User: How does this 67-residue minibinder sit on its target, a polynucleotide kinase PNKP phosphatase domain-containing protein from Enterobacterales?

Target: MDVIIFDLDGVICDNSHRSHLVPPREVQHINESWHAFVSECVNDKAIGAGVEFYKAMNKAHYTVILTSRQENFRESTVKWLSDNVGLEVPSTELFMRPHDVSCPPSQYKADVVRKILAGGHNILFAVDDDPSVCAALNALGVHTFTPSTICASLSNS

Starting design: MLSEEDKQIVLDAFRSVMDNIIKSYKENGKDPEAEKSAKQLVDIVKKVLGEEEGEKFRKKFEEEFNS

Here is the predicted structure of the unmutated complex.
């Protein structure tokens, strides 16, 4: 099956208004340190070009969201997508970090992609704004695009 | 099959990517990485939008490389 992968933060939702809530590096391994940062996701604005690209791809191909947000934020994430994007994303198309996984986003996302590839699926491309994630996926043979390379409006906002 | 509106959204995104690749190619002295990226994009366009659209992207890239 052909699969398209979209990151959430920085691709579909604009989290720039909450960047000051990112916990200090020394506590970033503690799940609770992220509570303030992720809780403010209800106030994110949608990235219009990213949303429209996701919607177009999701109509034509099996398209999944792969985020480093931990599973305990699934309910607020699903609600935000419903309220602000008009998407009812099934649980099978929203991959979130299990609460007992403490590796960097690039390692987590690469591990998920390996499982998708091992299942015999073909990944057409992935959209992610994290250079470390893009490098890790490229090493697995997955083409990646960043928001700034997809749409000029994303790079100007 | 994508609607015309959805097809245009996807085309605009892919055109933006190709324009950046062409800009990088021209700015960095026919950079082989830009050529590789353009060929990868053509393959993606073919899979998403079909062979005819992919060929349009390939022709655009070749025109810019040969001009």
């Amino acid at each position: 099956m052909d699969v398209i992968i979209f990151d959430l933060d920085g691709v579909i939702c604009d989290n720039s208004h909450r960047s000051h809530l990112v916990p200090p590096r020394e506590v970033q391994h503690i799940n609770e340190s992220w509570h303030a940062f992720v809780s403010e996701c209800v106030n994110d604005k949608a990235i219009g070009a990213g949303v429209e690209f996701y919607k177009a791809m999701n109509k034509a191909h099996y398209t999944v969201i792969l985020t480093s947000r931990q599973e305990n934020f699934r309910e607020s994430t699903v609600k935000w997508l419903s309220d602000n994007v008009g998407l009812e994303v099934p649980s099978t198309e929203l991959f979130m970090r299990p609460h007992d996984v403490s590796c960097p986003p690039s390692q987590y996302k690469a591990d998920v992609v390996r499982k998708i590839l091992a299942g015999g699926h073909n990944i057409l491309f992935a959209v992610d704004d994290d250079p470390s994630v893009c490098a890790a996926l490229n090493a697995l043979g997955v083409h990646t695009f960043t928001p700034s390379t997809i749409c000029a409006s994303l790079s100007n906002s | 099959m994508l609607s015309e509106e959805d097809k245009q959204i996807v085309l605009d995104a892919f055109r933006s990517v190709m324009d950046n690749i062409i800009k990088s190619y021209k700015e960095n002295g026919k950079d082989p990485e830009a050529e590789k990226s353009a060929k990868q994009l053509v393959d993606i366009v073919k899979k998403v939008l079909g062979e005819e659209e992919g060929e349009k992207f390939r022709k655009k890239f070749e025109e810019e490389f040969n001009s």

Expert: All structures and outcomes here are computed predictions, with no binding measured. The binder's first helix lays Val10 against target Met57, Ala13 and Phe14 against Phe53, and Val17 against Phe145, Thr149 and Ile150. Its second helix covers target Met57, Leu124, Phe125, His143 and Phe145, with Ile44 in the middle. Beside this largely hydrophobic patch, binder Asp6 forms a salt bridge with target Lys59. Each round mutates the best design so far, called the parent.

User: Does L2I+I9G+V17L improve predicted binding?

Expert: No, predicted binding weakens. In the parent, Leu2 rests on target Ala60, Ile9 on Glu52, and Val17 shares a backbone hydrogen bond with Thr149. The variant has no reliable pose. Glycine may loosen the helix, but its effect isn't isolated.

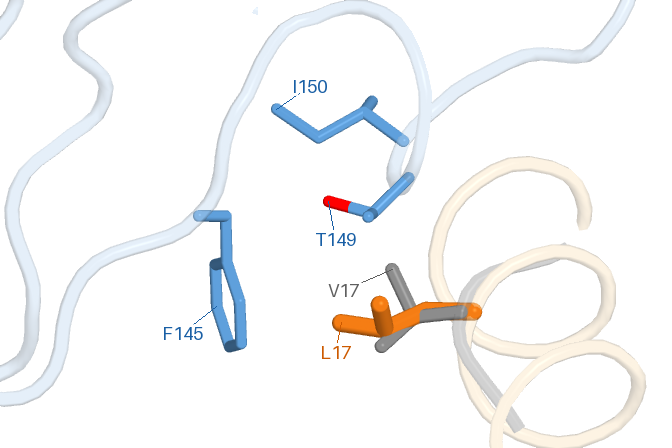
V17L overlaid on the parent's pose, with the old side chain gray, the new one orange, and target Phe145, Thr149 and Ile150 blue. These views use one predicted model apiece and draw its polar contacts as dashes; the text goes by what most predictions agree on, which may be fewer bonds.

User: Following V10F+S16M, how does the binder compare with the parent?

Expert: It is predicted to bind worse. The parent's Val10 sits against target Met57, while Ser16 only grazes Thr149, Ile150 and Ala152. The variant can't be placed confidently; phenylalanine may be too bulky for valine's space.

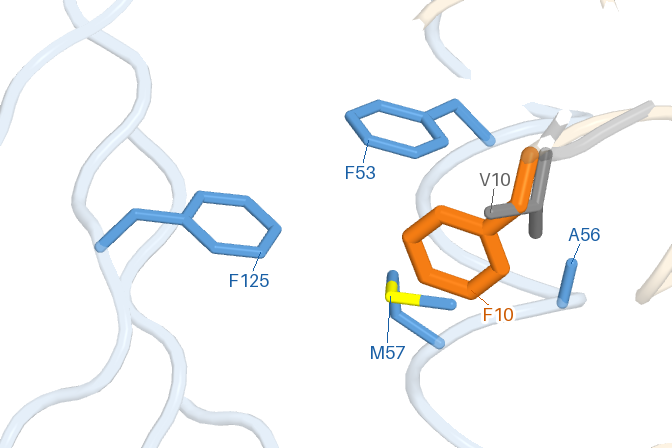
V10F laid onto the parent's pose, with target Phe53, Ala56, Met57 and Phe125.

User: Is F14W+S16Q+I44M expected to bind less or more avidly than the parent?

Expert: Less avidly, by prediction. Binder Phe14 normally meets target Phe53, and Ile44 meets Phe125, His143 and Phe145. No dependable pose emerges, perhaps because a larger ring and an unbranched chain fit these aromatics poorly.

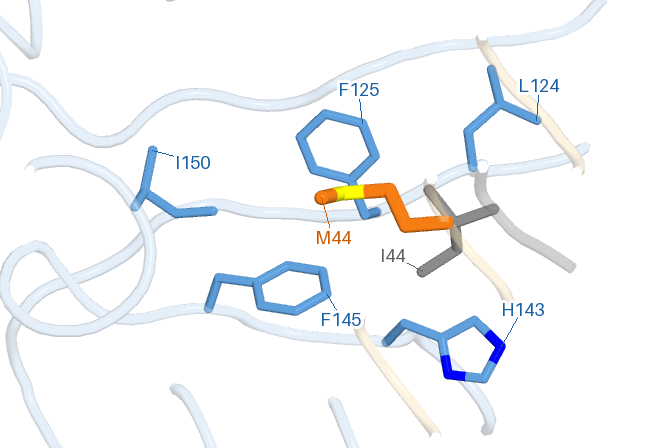
I44M with target Leu124, Phe125, His143, Phe145 and Ile150.

User: Claim: D6E+N20S+K47E and the parent have about equal predicted binding. True or false?

Expert: False; the variant is predicted to bind worse. In the parent, Asp6 pairs with target Lys59, Asn20 brushes Ser148 and Thr149, and Lys47 lies on Leu124. The new contacts are uncertain, though the charge reversal at 47 is a plausible cost.

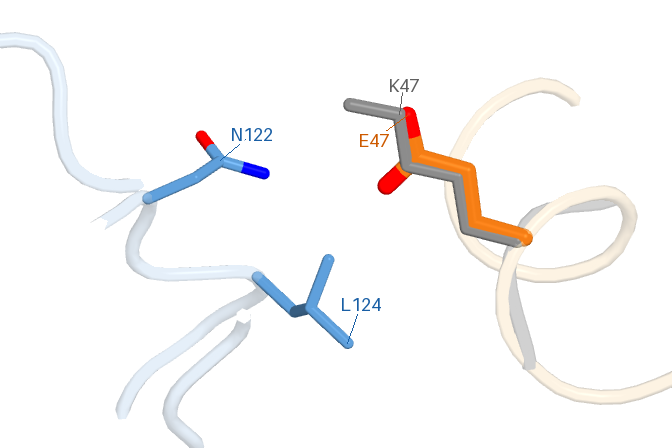
K47E superimposed on the parent's pose, with target Asn122 and Leu124.

User: Does D12N+F14K raise modelled affinity?

Expert: No, modelled affinity falls. Binder Asp12 has no lasting target contact, whereas Phe14 touches target Phe53. The variant finds no clear pose, possibly because lysine brings a charge onto a hydrophobic surface.

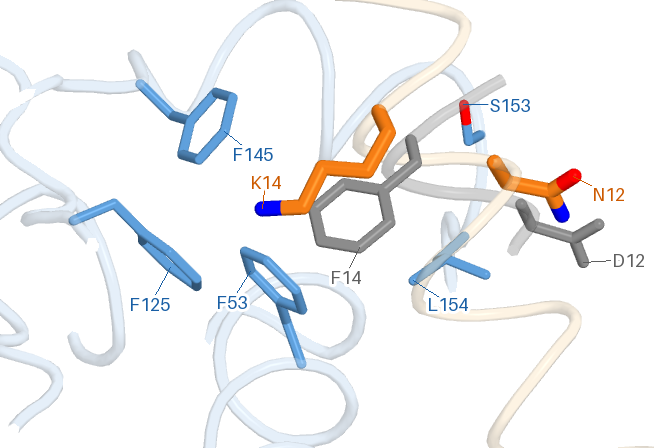
D12N+F14K with target Phe53, Phe125, Phe145, Ser153 and Leu154.

User: After L2M+D6E+Q40H, how does the binder compare?

Expert: It is predicted to bind comparably, so the starting design remains the parent. Binder residue 2 moves from target Ala60 to Ala56, and Glu6 preserves the Lys59 salt bridge. His40 only skims target His143, where Gln40 packs, while Ser16 gains a hydrogen bond to the target's Thr149 backbone. Gains and losses may cancel.

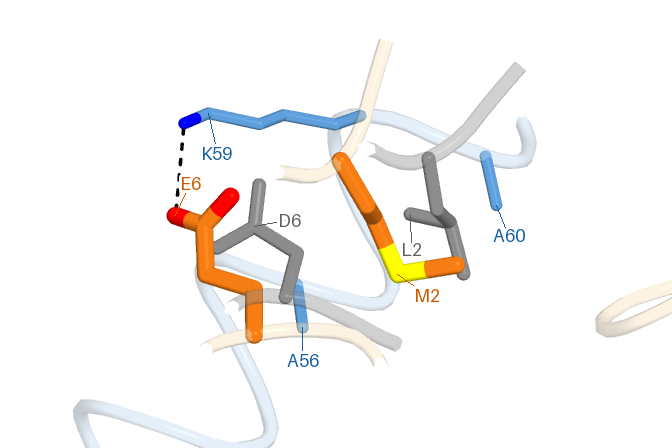
L2M+D6E with target Ala56, Lys59 and Ala60.

User: Does I9W+I44A bind less or more tightly in the predictions?

Expert: Less tightly, as predicted here. The parent's Ile9 leans on target Glu52, and Ile44 covers the aromatic cluster around Phe125. The variant's placement is unresolved. Alanine could leave a gap, and tryptophan could crowd its neighbours.

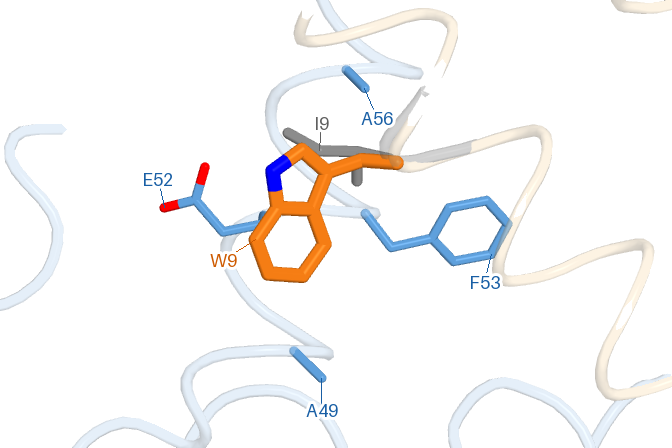
I9W overlaid on the parent's pose, with target Ala49, Glu52, Phe53 and Ala56.

User: True or false: S16N+K36R leaves predicted binding about the same?

Expert: False; predicted binding improves, and this becomes the parent. Where Ser16 merely grazes the target, Asn16 hydrogen-bonds to the Thr149 backbone. Binder Phe14 also gains contact with target Phe145. Residue 36 makes no steady target contact before or after, so asparagine is the likelier contributor, though it isn't tested alone.

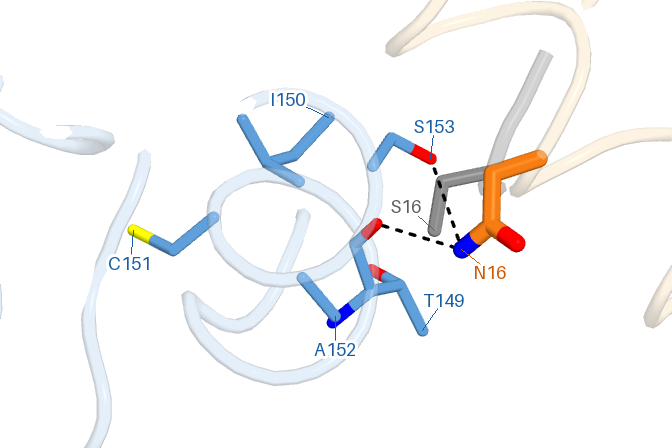
S16N with target Thr149, Ile150, Cys151, Ala152 and Ser153.

User: Does D6L+L41P+I44T strengthen computed binding?

Expert: No, computed binding is far worse. The parent's Asp6 pairs with target Lys59, while Leu41 and Ile44 both touch Phe145. There is no trustworthy new pose, but each mutation could hurt: leucine can't form the salt bridge, proline disrupts helices, and threonine offers less hydrophobic surface.

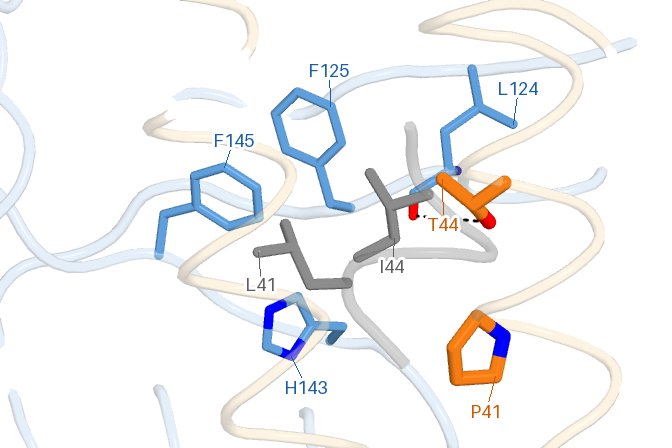
L41P+I44T with target Leu124, Phe125, His143 and Phe145.

User: With D12S+N16G+V17I, how does the binder fare against the parent?

Expert: It is expected to bind worse. Gly16 loses asparagine's hydrogen bond to target Thr149, and Ile17 keeps valine's contact with Phe145 but not Ile150. Binder residue 12 stays unengaged. Either loss could explain the decline, as could glycine's flexibility.

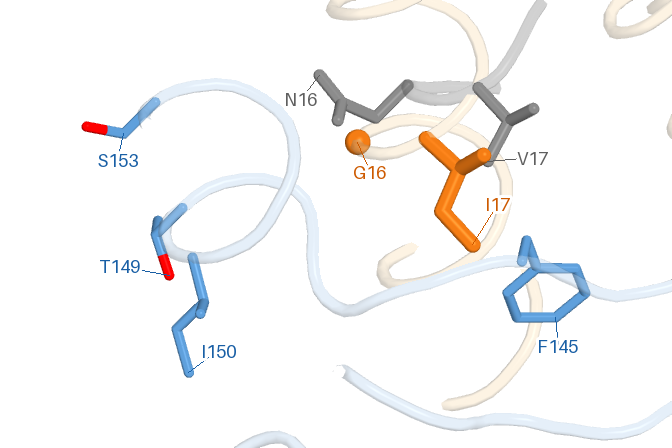
N16G+V17I with target Phe145, Thr149, Ile150 and Ser153.

User: Is predicted affinity lower or higher with D12M+N20H+Q40S?

Expert: Predicted affinity is lower. In the parent, Asp12 has no steady partner, Asn20 brushes target Thr149, and Gln40 rests on His143. Serine may be too short to reach His143, but without a reliable pose the contacts don't settle the cause.

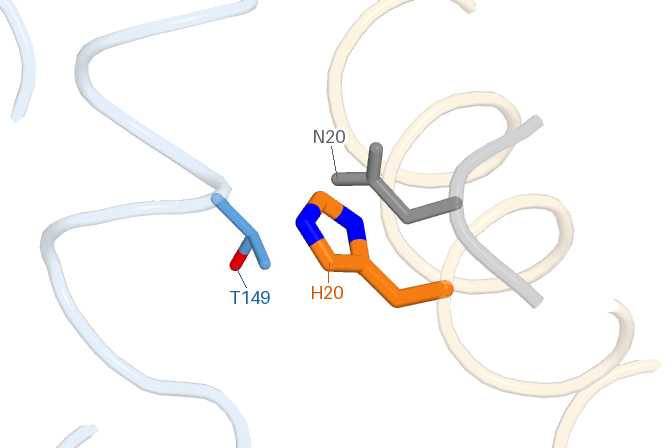
N20H with target Thr149.

User: Claim: A13T+N16Y+K47F matches the parent in modelled binding. True or false?

Expert: False; modelled binding is much weaker. The parent's Ala13 nestles against target Phe53 and Ile150, Asn16 bonds to Thr149, and Lys47 lies along Leu124. The variant has no convincing placement. Threonine's hydroxyl may suit the hydrophobic site poorly, and tyrosine probably can't reproduce asparagine's bond.

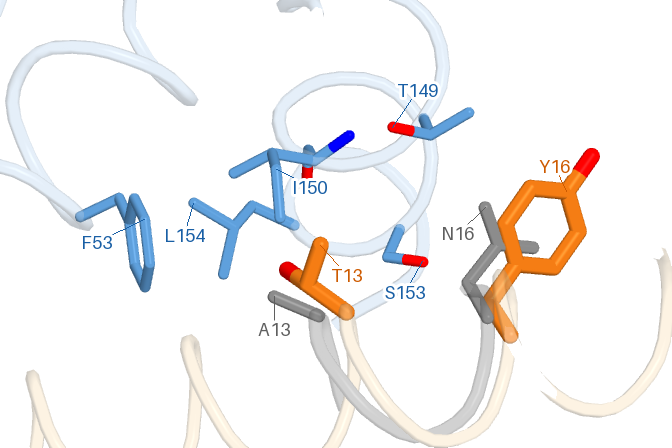
A13T+N16Y laid onto the parent's pose, with target Phe53, Thr149, Ile150, Ser153 and Leu154.

User: Does V17Q+N20E+K60E make predicted binding better?

Expert: Yes, predicted binding rises greatly, and all three mutations carry forward. Val17 offers target Phe145 and Ile150 only a hydrophobic side chain. Gln17 keeps the Phe145 contact and hydrogen-bonds to target His143, Thr149 and the Thr144 backbone. Glu20 settles against Thr149, which Asn20 only brushes, while residue 60 stays out of contact.

Elsewhere, binder Gln40 gains a hydrogen bond to the target's Gly141 backbone, Asp12 meets Ser153, and Asn16 packs against Thr149. Binder Ile9 loosens from Glu52, and Leu41 and Ile44 leave Phe145. The new polar network plausibly outweighs those losses, although no mutation is isolated.

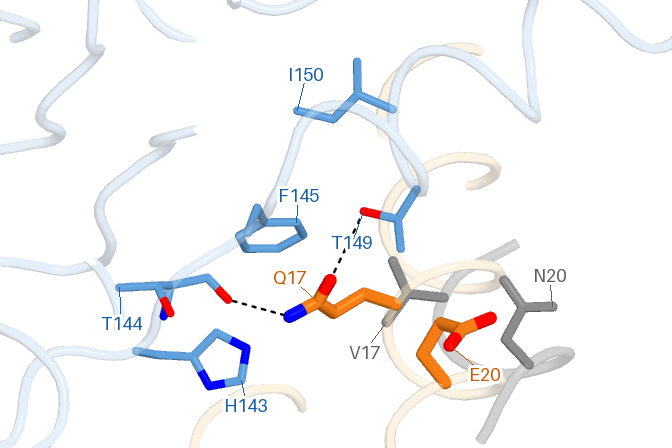
V17Q+N20E with target His143, Thr144, Phe145, Thr149 and Ile150.

User: Following I9T+K47M, how does the binder compare with this parent?

Expert: It is predicted to bind worse. Met47 retains the backbone hydrogen bond to target His61 and the Leu124 contact, but loses lysine's salt bridge with target Asp2. Residue 9 touches only lightly before and after, and Gln17 gains packing against Thr149. The lost charge pair seems the likeliest cost.

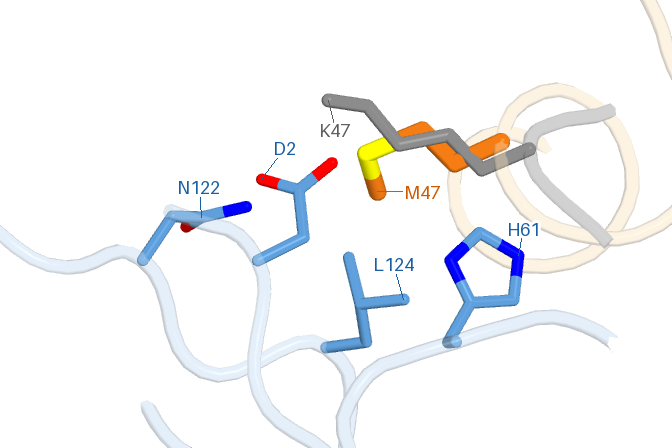
K47M with target Asp2, His61, Asn122 and Leu124.

User: Is A13Y+I44Q+K47N modelled to bind less or more avidly?

Expert: Far less avidly, as modelled. The pose shifts, with Tyr13 keeping target Phe53 but trading Ile150 for Ala49. Gln44 retains Phe125 while losing Leu124 and His143, and Asn47 loses the bonds to Asp2 and His61, scarcely reaching Leu124. Binder Val48 gains target Phe125, but Leu2 and Asp6 leave Ala56, and Asp12 leaves Ser153. Tyrosine's bulk may displace a binder whose second helix has also lost its grip.

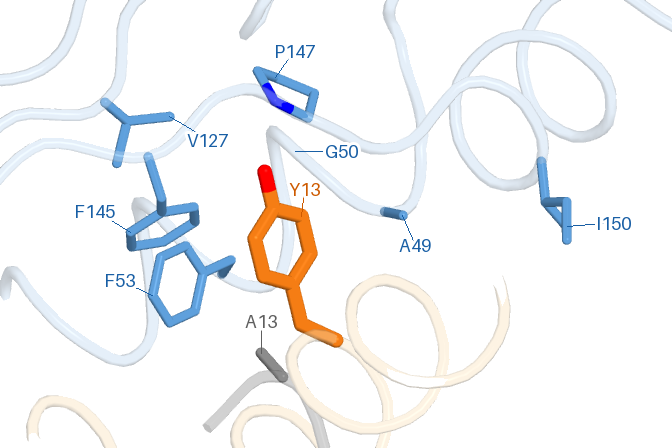
A13Y with target Ala49, Phe53, Val127, Phe145 and Ile150.

User: True or false: D6E+A13I+E53M has about the parent's predicted affinity?

Expert: False; predicted affinity is higher, and the mutations are kept. Ile13 retains alanine's contacts with target Phe53 and Ile150 and also reaches Phe145. Glu6 maintains the Lys59 salt bridge, packing there instead of on Ala56, while binder residue 53 remains uninvolved. Binder Phe14 gains target Phe53, Leu2 trades Ala60 for Lys59, and Asp12 leaves Ser153. Fuller hydrophobic packing at 13 is a reasonable explanation, though the mutations come together.

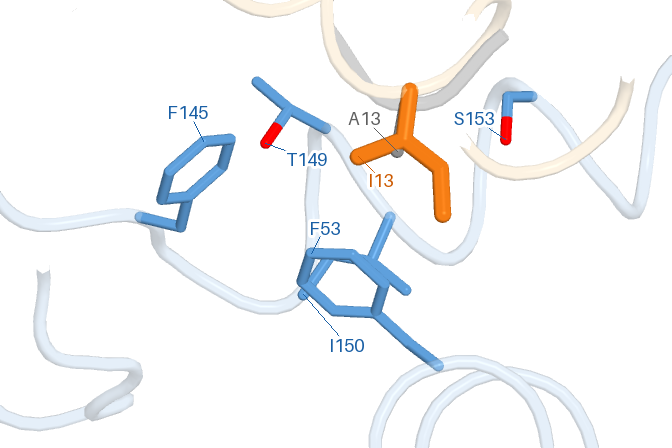
A13I with target Phe53, Phe145, Thr149, Ile150 and Ser153.

User: Which design is best overall?

Expert: The one carrying D6E+A13I+S16N+V17Q+N20E+K36R+E53M+K60E. It has a confidently modelled interface and is predicted to bind far better than the start.

Final design: MLSEEEKQIVLDIFRNQMDEIIKSYKENGKDPEAERSAKQLVDIVKKVLGEEMGEKFRKEFEEEFNS

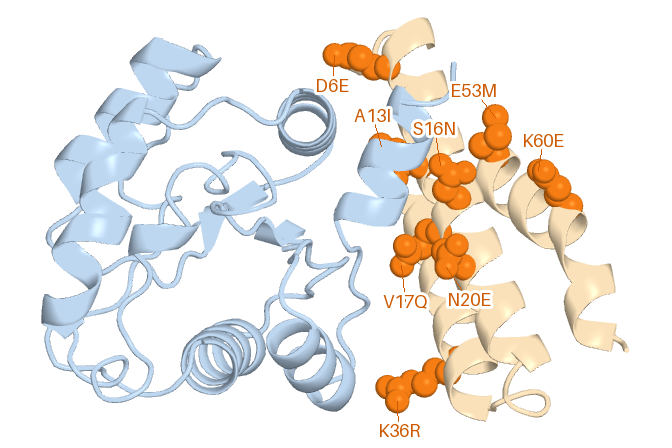
The final complex, with the target pale blue, the binder pale orange, and side chains that differ from the start as orange spheres.

User: What does this target want from a binder?

Expert: The predictions favor a hydrophobic core of binder Val10, Ile13, Phe14, Ile44 and Val48 over target Phe53, Met57, Leu124, Phe125, Phe145 and Ile150. Beside it, they favor amide side chains that satisfy the target's polar groups: Asn16 for the Thr149 backbone, Gln17 for His143, Thr144 and Thr149, and Gln40 for Gly141 and His143. Binder Glu20 adds packing against Thr149. At the edges, they favor an acid at 6 facing target Lys59, and lysine at 47 along Leu124, where it can pair with Asp2, although that bridge isn't seen in the final design.

They disfavor variants with aromatics at binder positions 10, 13 or 16, lysine or tryptophan at 14, larger aliphatics at 17, or glycine or proline in the interface helices. Every variant replacing Ile44 or Lys47 also fares worse. Because the mutations all come in combinations, these preferences at individual positions remain inferences.